The target is a phage protein from Leptospira, or possibly one domain of it.

Target sequence: MIIKVIKPVYDRYNEIIPNQTTTIEVDAIRVTSSTQIKKSPEGEPQYTSVKIIFPAGSNVQSRDKIKWEGRDLSIIDFYSAKDALENEEYIRVFA

Starting minibinder sequence: SNEVRREEREIRRMAQALLRRLRAARRRARAEAVQEMIQQMIDDAEDITTLLEDGQLKPAYLPNTKRRLRFYQRIIRQL

Modelled complex:
Amino acid sequence: MIIKVIKPVYDRYNEIIPNQTTTIEVDAIRVTSSTQIKKSPEGEPQYTSVKIIFPAGSNVQSRDKIKWEGRDLSIIDFYSAKDALENEEYIRVFA
Amino acid sequence: SNEVRREEREIRRMAQALLRRLRAARRRARAEAVQEMIQQMIDDAEDITTLLEDGQLKPAYLPNTKRRLRFYQRIIRQL
């Protein structure tokens, strides 16, 4: 399933440019509507709307947003499943 | 191959048994940090189950997946 991922744009100092984004398409293994409470990176509890599993090496990072059902969702929980050698096996996102 | 399918069935049984124990431990946990740790293990075991059901867990990942589930089993015994 193709998921639109909204990525921030960076300036020449590697800082995020406010209100500038690009959108890419990423193929997901599984997409599930999911209401859970997860702590954001800032530690604030937030409700999630969707769980997505992406293949290893997918161009998805914790600062990205997910376009879901006509909305732009912040990634609340980001998990990279890795083996003992730090090889990524899959990415799971709650947003 | 039959060997891969046997390993997948074993890992699925491990994940299902682990989930029952993790959910029981989550109900008993009083500290928020412990609840969060248990929830992360639940999320991982559910991911593994989903990937196995969808045929999306590459056979090359099975040994590490099994090792990770065994690690979670050891953690639960210490809780």

Every structure and effect on binding here comes from a prediction model, so each is a plausible estimate rather than a measurement.

Round 1 makes Tyr61Ser and Asn64His in binder helix 3. Tyr61 rests against target Glu89, while Asn64 hydrogen-bonds to that glutamate and touches target Asp83. The pair is predicted to boost binding, and this design becomes the incumbent. Ser61 now hydrogen-bonds to Glu89, His64 bonds to the backbone of target Lys82 and lies against Asp83 and Ala84, and binder Asp43 gains contact with target Arg92. The redistributed hydrogen bonds may explain the gain, though neither edit can be credited alone.

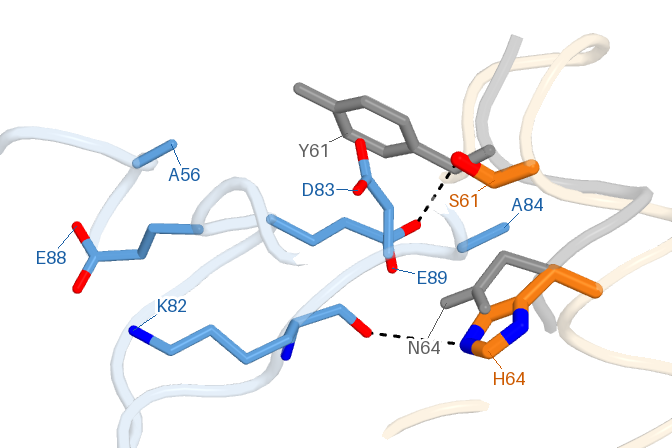
Tyr61Ser and Asn64His near target Lys82, Asp83, Ala84 and Glu89, with old side chains gray, new ones orange and target residues blue. Each close-up shows one of several predicted models, with close polar atoms joined by dashes; the discussion ignores those that don't recur across predictions.

Round 2 combines Asp47Glu in helix 2 with Ser61Lys. Asp47 forms salt bridges with target Lys51 and Arg92 and a hydrogen bond with Tyr90, while Ser61 bonds to target Glu89. Predicted binding is greatly diminished, and the incumbent stays. The variant cannot be placed reliably on the target. Glutamate may be too long for the aspartate's network, and lysine may not replace the serine's short hydrogen bond.

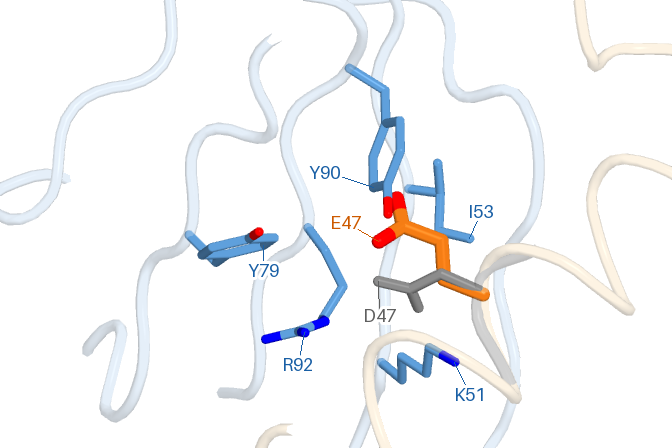
Asp47Glu overlaid on the incumbent's pose, near target Lys51, Tyr90 and Arg92.

Round 3 tries Glu36Gln in helix 2 and Leu57Ile in the following loop. Glu36 forms a salt bridge with target Lys39, and Leu57 grazes target Glu89. The edits are predicted to diminish binding and are dropped. Gln36 hardly reaches the lysine, and Ile57 makes no lasting contact. The lost charge pair seems the likelier cause.

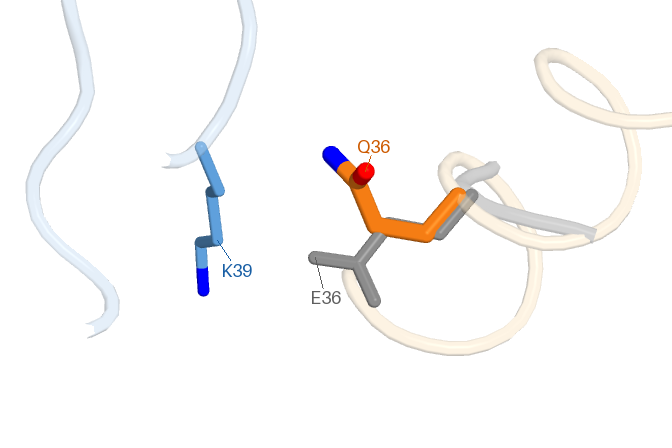
Glu36Gln beside target Lys39.

Round 4 brings Asp54Trp in helix 2 and Arg68Tyr in helix 3. Asp54 pairs with target Arg30, while Arg68 only brushes target Lys82. Together they are predicted to diminish binding sharply, and neither is kept. Trp54 leans on target Ile29 without the salt bridge, and Tyr68 has no steady partner. Binder Thr50 and Leu51 lose contact with target Ile53 and Ile29, respectively. New polar contacts from binder Gln39 and Glu46 apparently cannot offset the lost charge and packing.

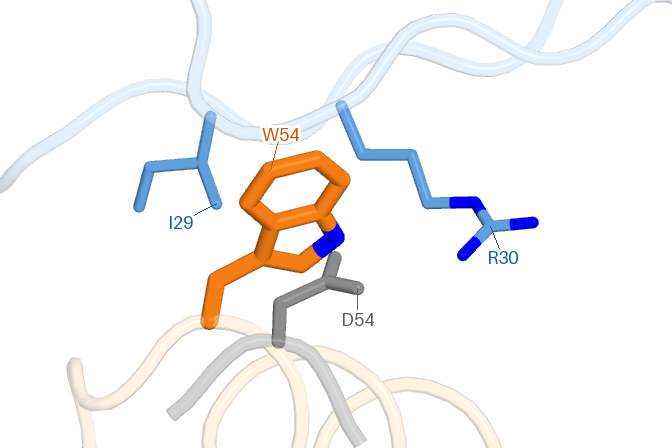
Asp54Trp with target Ile29 and Arg30.

In round 5, Gln35Arg changes a helix 2 residue that has no stable target contact. Predicted binding is essentially unchanged, so Gln35 stays. The arginine also finds no partner, which probably makes its charge irrelevant.

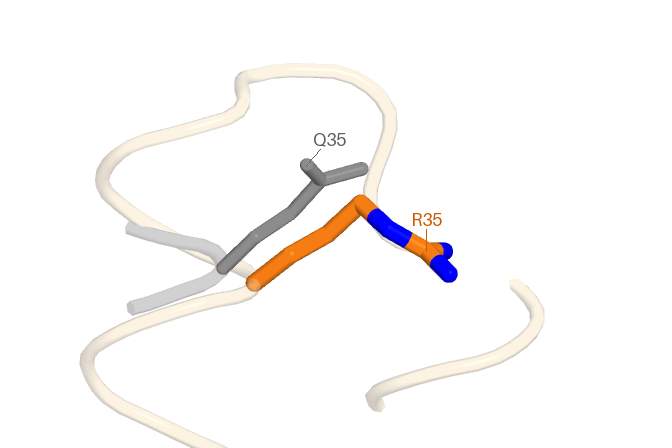
Gln35Arg, with no target residue close enough to draw.

Round 6 makes Glu32Leu and Leu51Phe in helix 2. Glu32 forms a salt bridge with target Lys39, and Leu51 sits against target Ile29 and Tyr90. Binding is predicted to diminish greatly, and both edits are discarded. No dependable pose emerges, so a lost charge pair and crowding by the ring are only possible explanations.

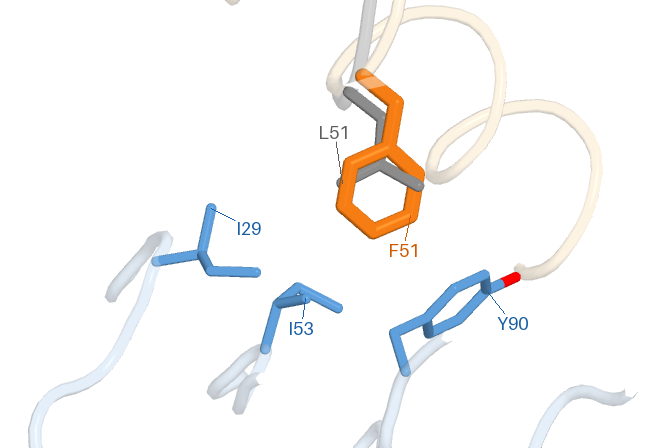
Leu51Phe among target Ile29, Ile53 and Tyr90.

Round 7 pairs Leu51Phe with Leu57Phe, replacing the leucine against target Ile29 and Tyr90 and the one that skims target Glu89. This combination is also predicted to diminish binding heavily and is dropped. Phe51 keeps both partners and adds target Ile53, while Phe57 remains marginal. The contacts do not explain the loss, but two poor results with Phe51 suggest that the ring fits badly.

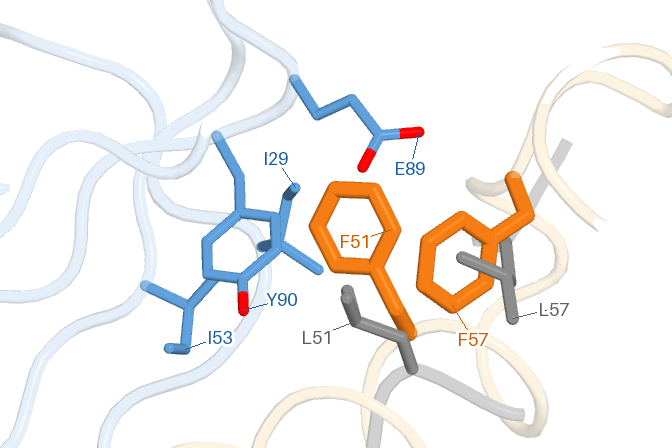
Leu51Phe and Leu57Phe with target Ile29, Ile53, Glu89 and Tyr90.

Round 8 lengthens two helix 2 acids through Asp43Glu and Asp47Glu. Asp43 pairs with target Lys38 and touches Arg92 and Phe94, while Asp47 engages target Lys51, Arg92 and Tyr90. The edits are predicted to diminish binding severely, leaving the incumbent in place. The binder's placement becomes uncertain. Since both charges are preserved, side-chain length probably matters at one or both sites.

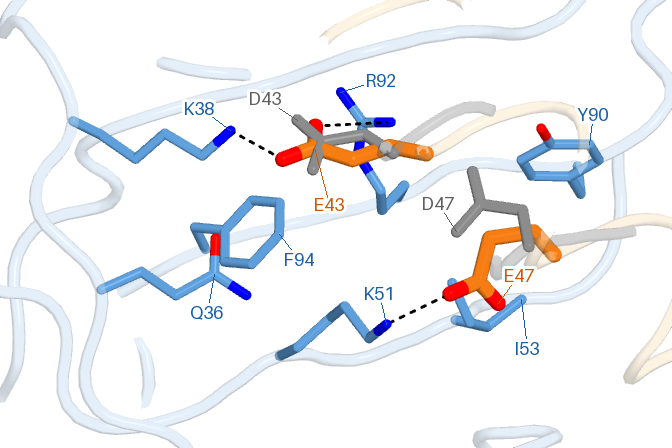
Asp43Glu and Asp47Glu near target Lys38, Lys51, Tyr90, Arg92 and Phe94.

Round 9 applies Asp54Glu to the aspartate paired with target Arg30. It is predicted to boost binding and joins the incumbent. Glu54 keeps the salt bridge and also lies against target Ile29 and Arg30. Binder Glu46 gains a bridge to target Lys51, while binder Asp43 loses contact with target Arg92. Here the extra methylene seems to add packing without sacrificing the charge pair.

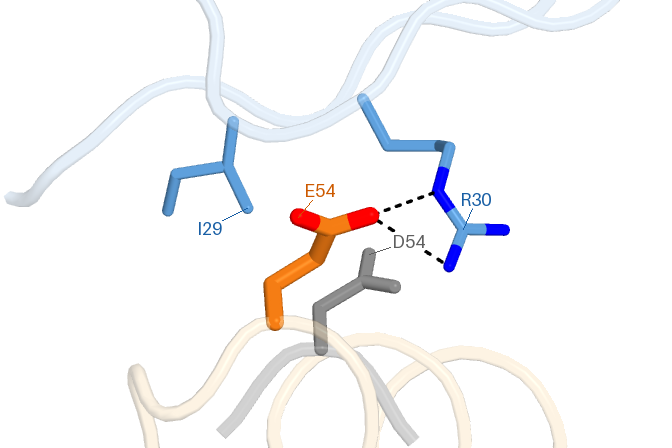
Asp54Glu beside target Ile29 and Arg30.

Round 10 tests Phe71Arg in helix 3, where the phenylalanine makes no lasting target contact. Modelled binding holds about level, and the edit is not adopted. Arg71 likewise stays unengaged, presumably because the position lies outside the interface.

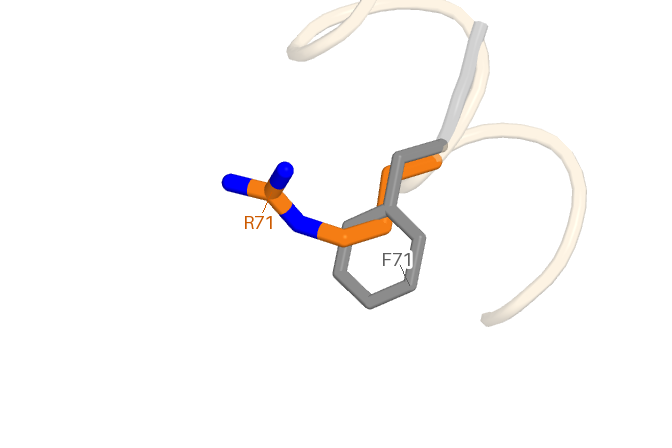
Phe71Arg, with no target residue near enough to show.

Round 11 shortens another helix 3 residue without a steady target partner, through Ile76Val. The prediction is for little change in binding, so Ile76 remains. Valine makes no stable contact either, and the missing methyl group appears unimportant.

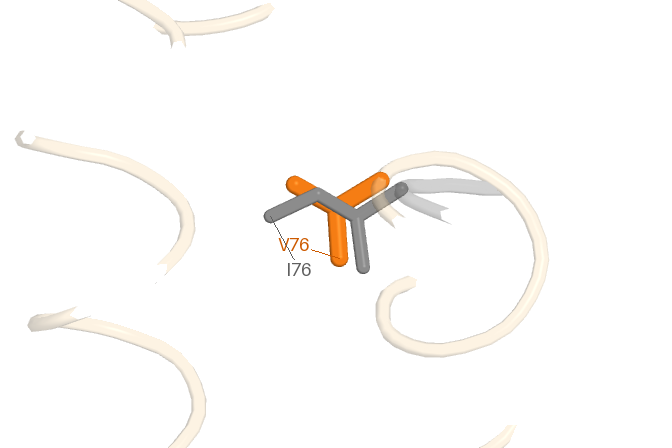
Ile76Val, with no target residue within drawing range.

Round 12 puts Gln39Pro into helix 2, where the glutamine lightly touches target Gln36 and Lys38. The edit is predicted to diminish binding and is set aside. Pro39 has no steady contact, and binder Glu32 loses its bridge to target Lys39, although binder Asp43 regains target Arg92. Proline lacks a backbone amide hydrogen and may distort the helix.

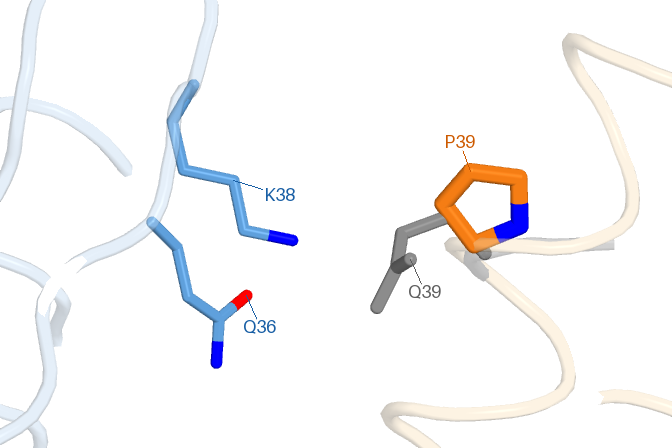
Gln39Pro near target Gln36 and Lys38.

Round 13 reverses a helix 2 charge with Asp44Lys, at a residue that just grazes target Tyr90. A boost in binding is predicted, and the edit is carried forward. Lys44 hydrogen-bonds to target Tyr79 and Tyr90, probably because its long chain delivers a donor to hydroxyls that aspartate could scarcely reach.

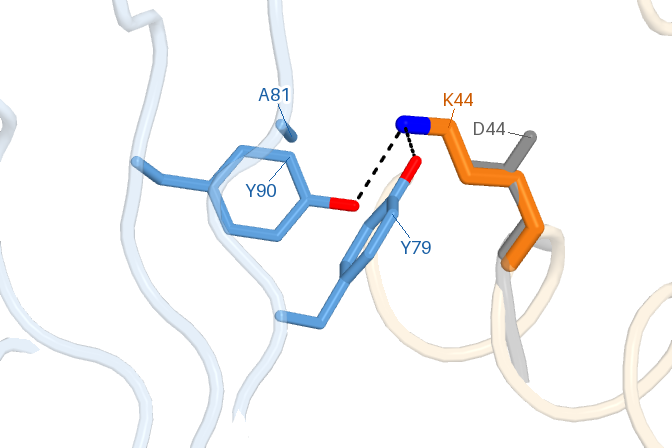
Asp44Lys with target Tyr79, Ala81 and Tyr90.

Round 14 tries Gln39Met, replacing the glutamine that brushes target Gln36 and Lys38. Predicted binding diminishes, so Gln39 stays. Methionine touches the same residues just as lightly, but binder Lys44 trades its hydrogen bonds for simple contact with target Tyr79. That indirect loss may outweigh a new contact between binder Thr50 and target Ile53.

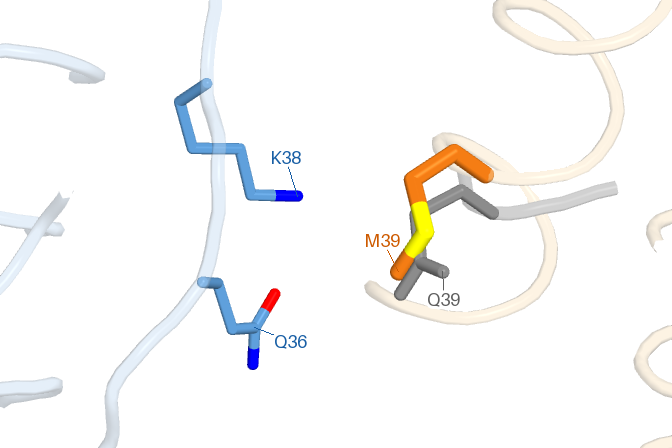
Gln39Met near target Gln36 and Lys38.

Round 15 makes Asp47Gln alone, at the aspartate linking target Lys51, Arg92 and Tyr90. It is predicted to diminish binding greatly and is rejected. No trustworthy pose results. Glutamine is both neutral and longer, and with the glutamate variants this suggests that the site needs a short acid.

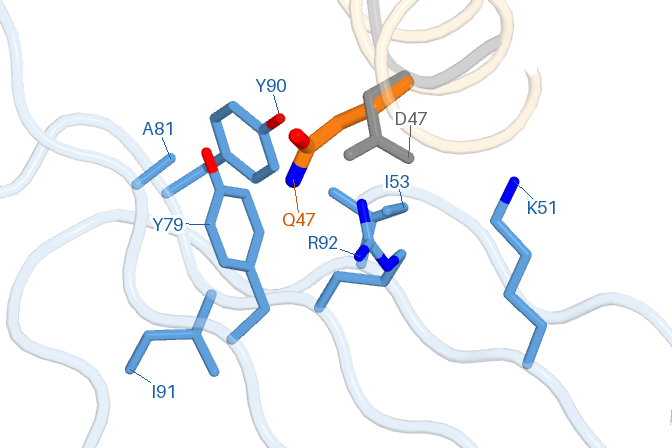
Asp47Gln overlaid on the incumbent's pose, near target Lys51, Tyr90 and Arg92.

Round 16 uses Leu57Ala to trim the loop residue that skims target Glu89. Binding is predicted to stay much the same, and the incumbent stands. Ala57 has no lasting contact, and the links from binder Asp47 to target Lys51 and binder Ser61 to Glu89 drop out at no evident cost. This tolerance hints that the accompanying edits mattered more in rounds 3 and 7.

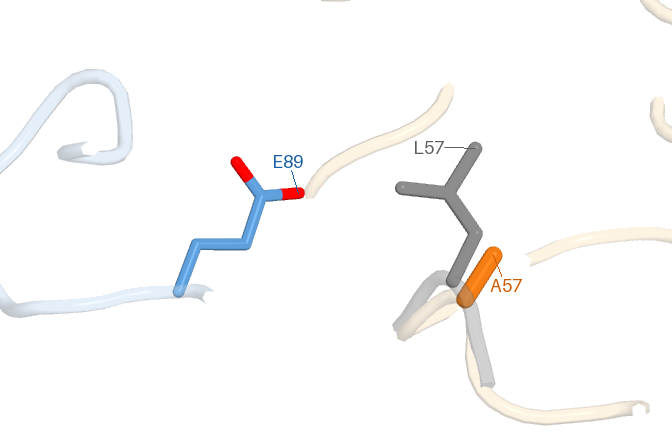
Leu57Ala beside target Glu89.

Round 17 combines Glu53Asp and Glu54Val in helix 2. Both glutamates form salt bridges with target Arg30, and Glu54 also rests on target Ile29. The pair is predicted to diminish binding and is not kept. Asp53 disengages, and Val54 only brushes Ile29 and Arg30. Binder Lys44 loses its hydrogen bonds and Glu46 its salt bridge, despite some new contacts elsewhere. Releasing Arg30 is a likely cause, though the edits cannot be separated.

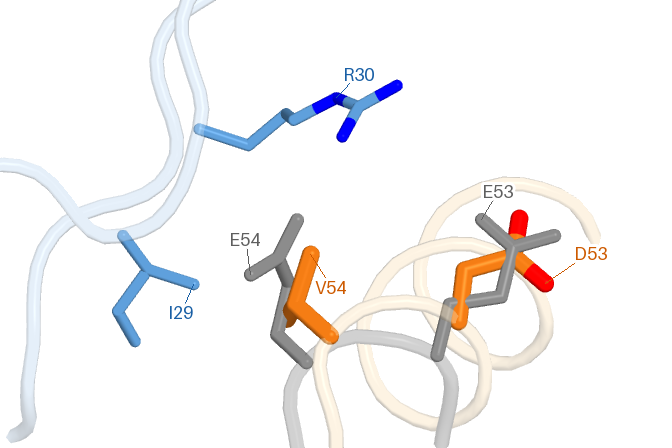
Glu53Asp and Glu54Val with target Ile29 and Arg30.

The best design carries Tyr61Ser, Asn64His, Asp54Glu and Asp44Lys. It is predicted to bind far better than the start, with a confidently modelled interface.

Final sequence: SNEVRREEREIRRMAQALLRRLRAARRRARAEAVQEMIQQMIDKAEDITTLLEEGQLKPASLPHTKRRLRFYQRIIRQL

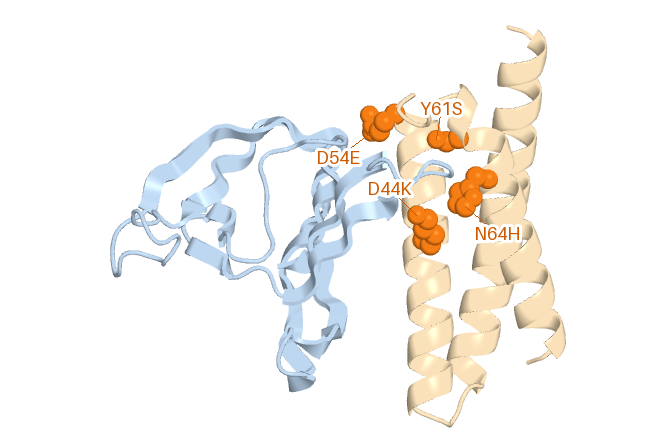
The final complex, with the target pale blue, the binder pale orange and changed side chains as orange spheres.

The predictions favor an acidic helix laid across the basic residues of the target's strands. Its clearest requirement is aspartate at binder position 47, facing target Lys51, Arg92 and Tyr90. Around it, binder Glu32 and Glu36 pair with target Lys39, Asp43 with target Lys38, Glu46 with target Lys51, and Glu53 and Glu54 with target Arg30. Acid length depends on the site, with the longer chain preferred at 54.

The predictions also favor binder Leu51 against target Tyr90, a long donor such as Lys44 for target Tyr79 and Tyr90, and the polar pair Ser61 and His64 near target Glu89 and Ala84. They disfavor lengthening Asp47 and placing proline or methionine at binder position 39. On the evidence of paired edits, they also disfavor phenylalanine at 51 and removing the acids that face target Lys39 and Arg30. The single edits tried at binder positions 35, 57, 71 and 76 make little predicted difference.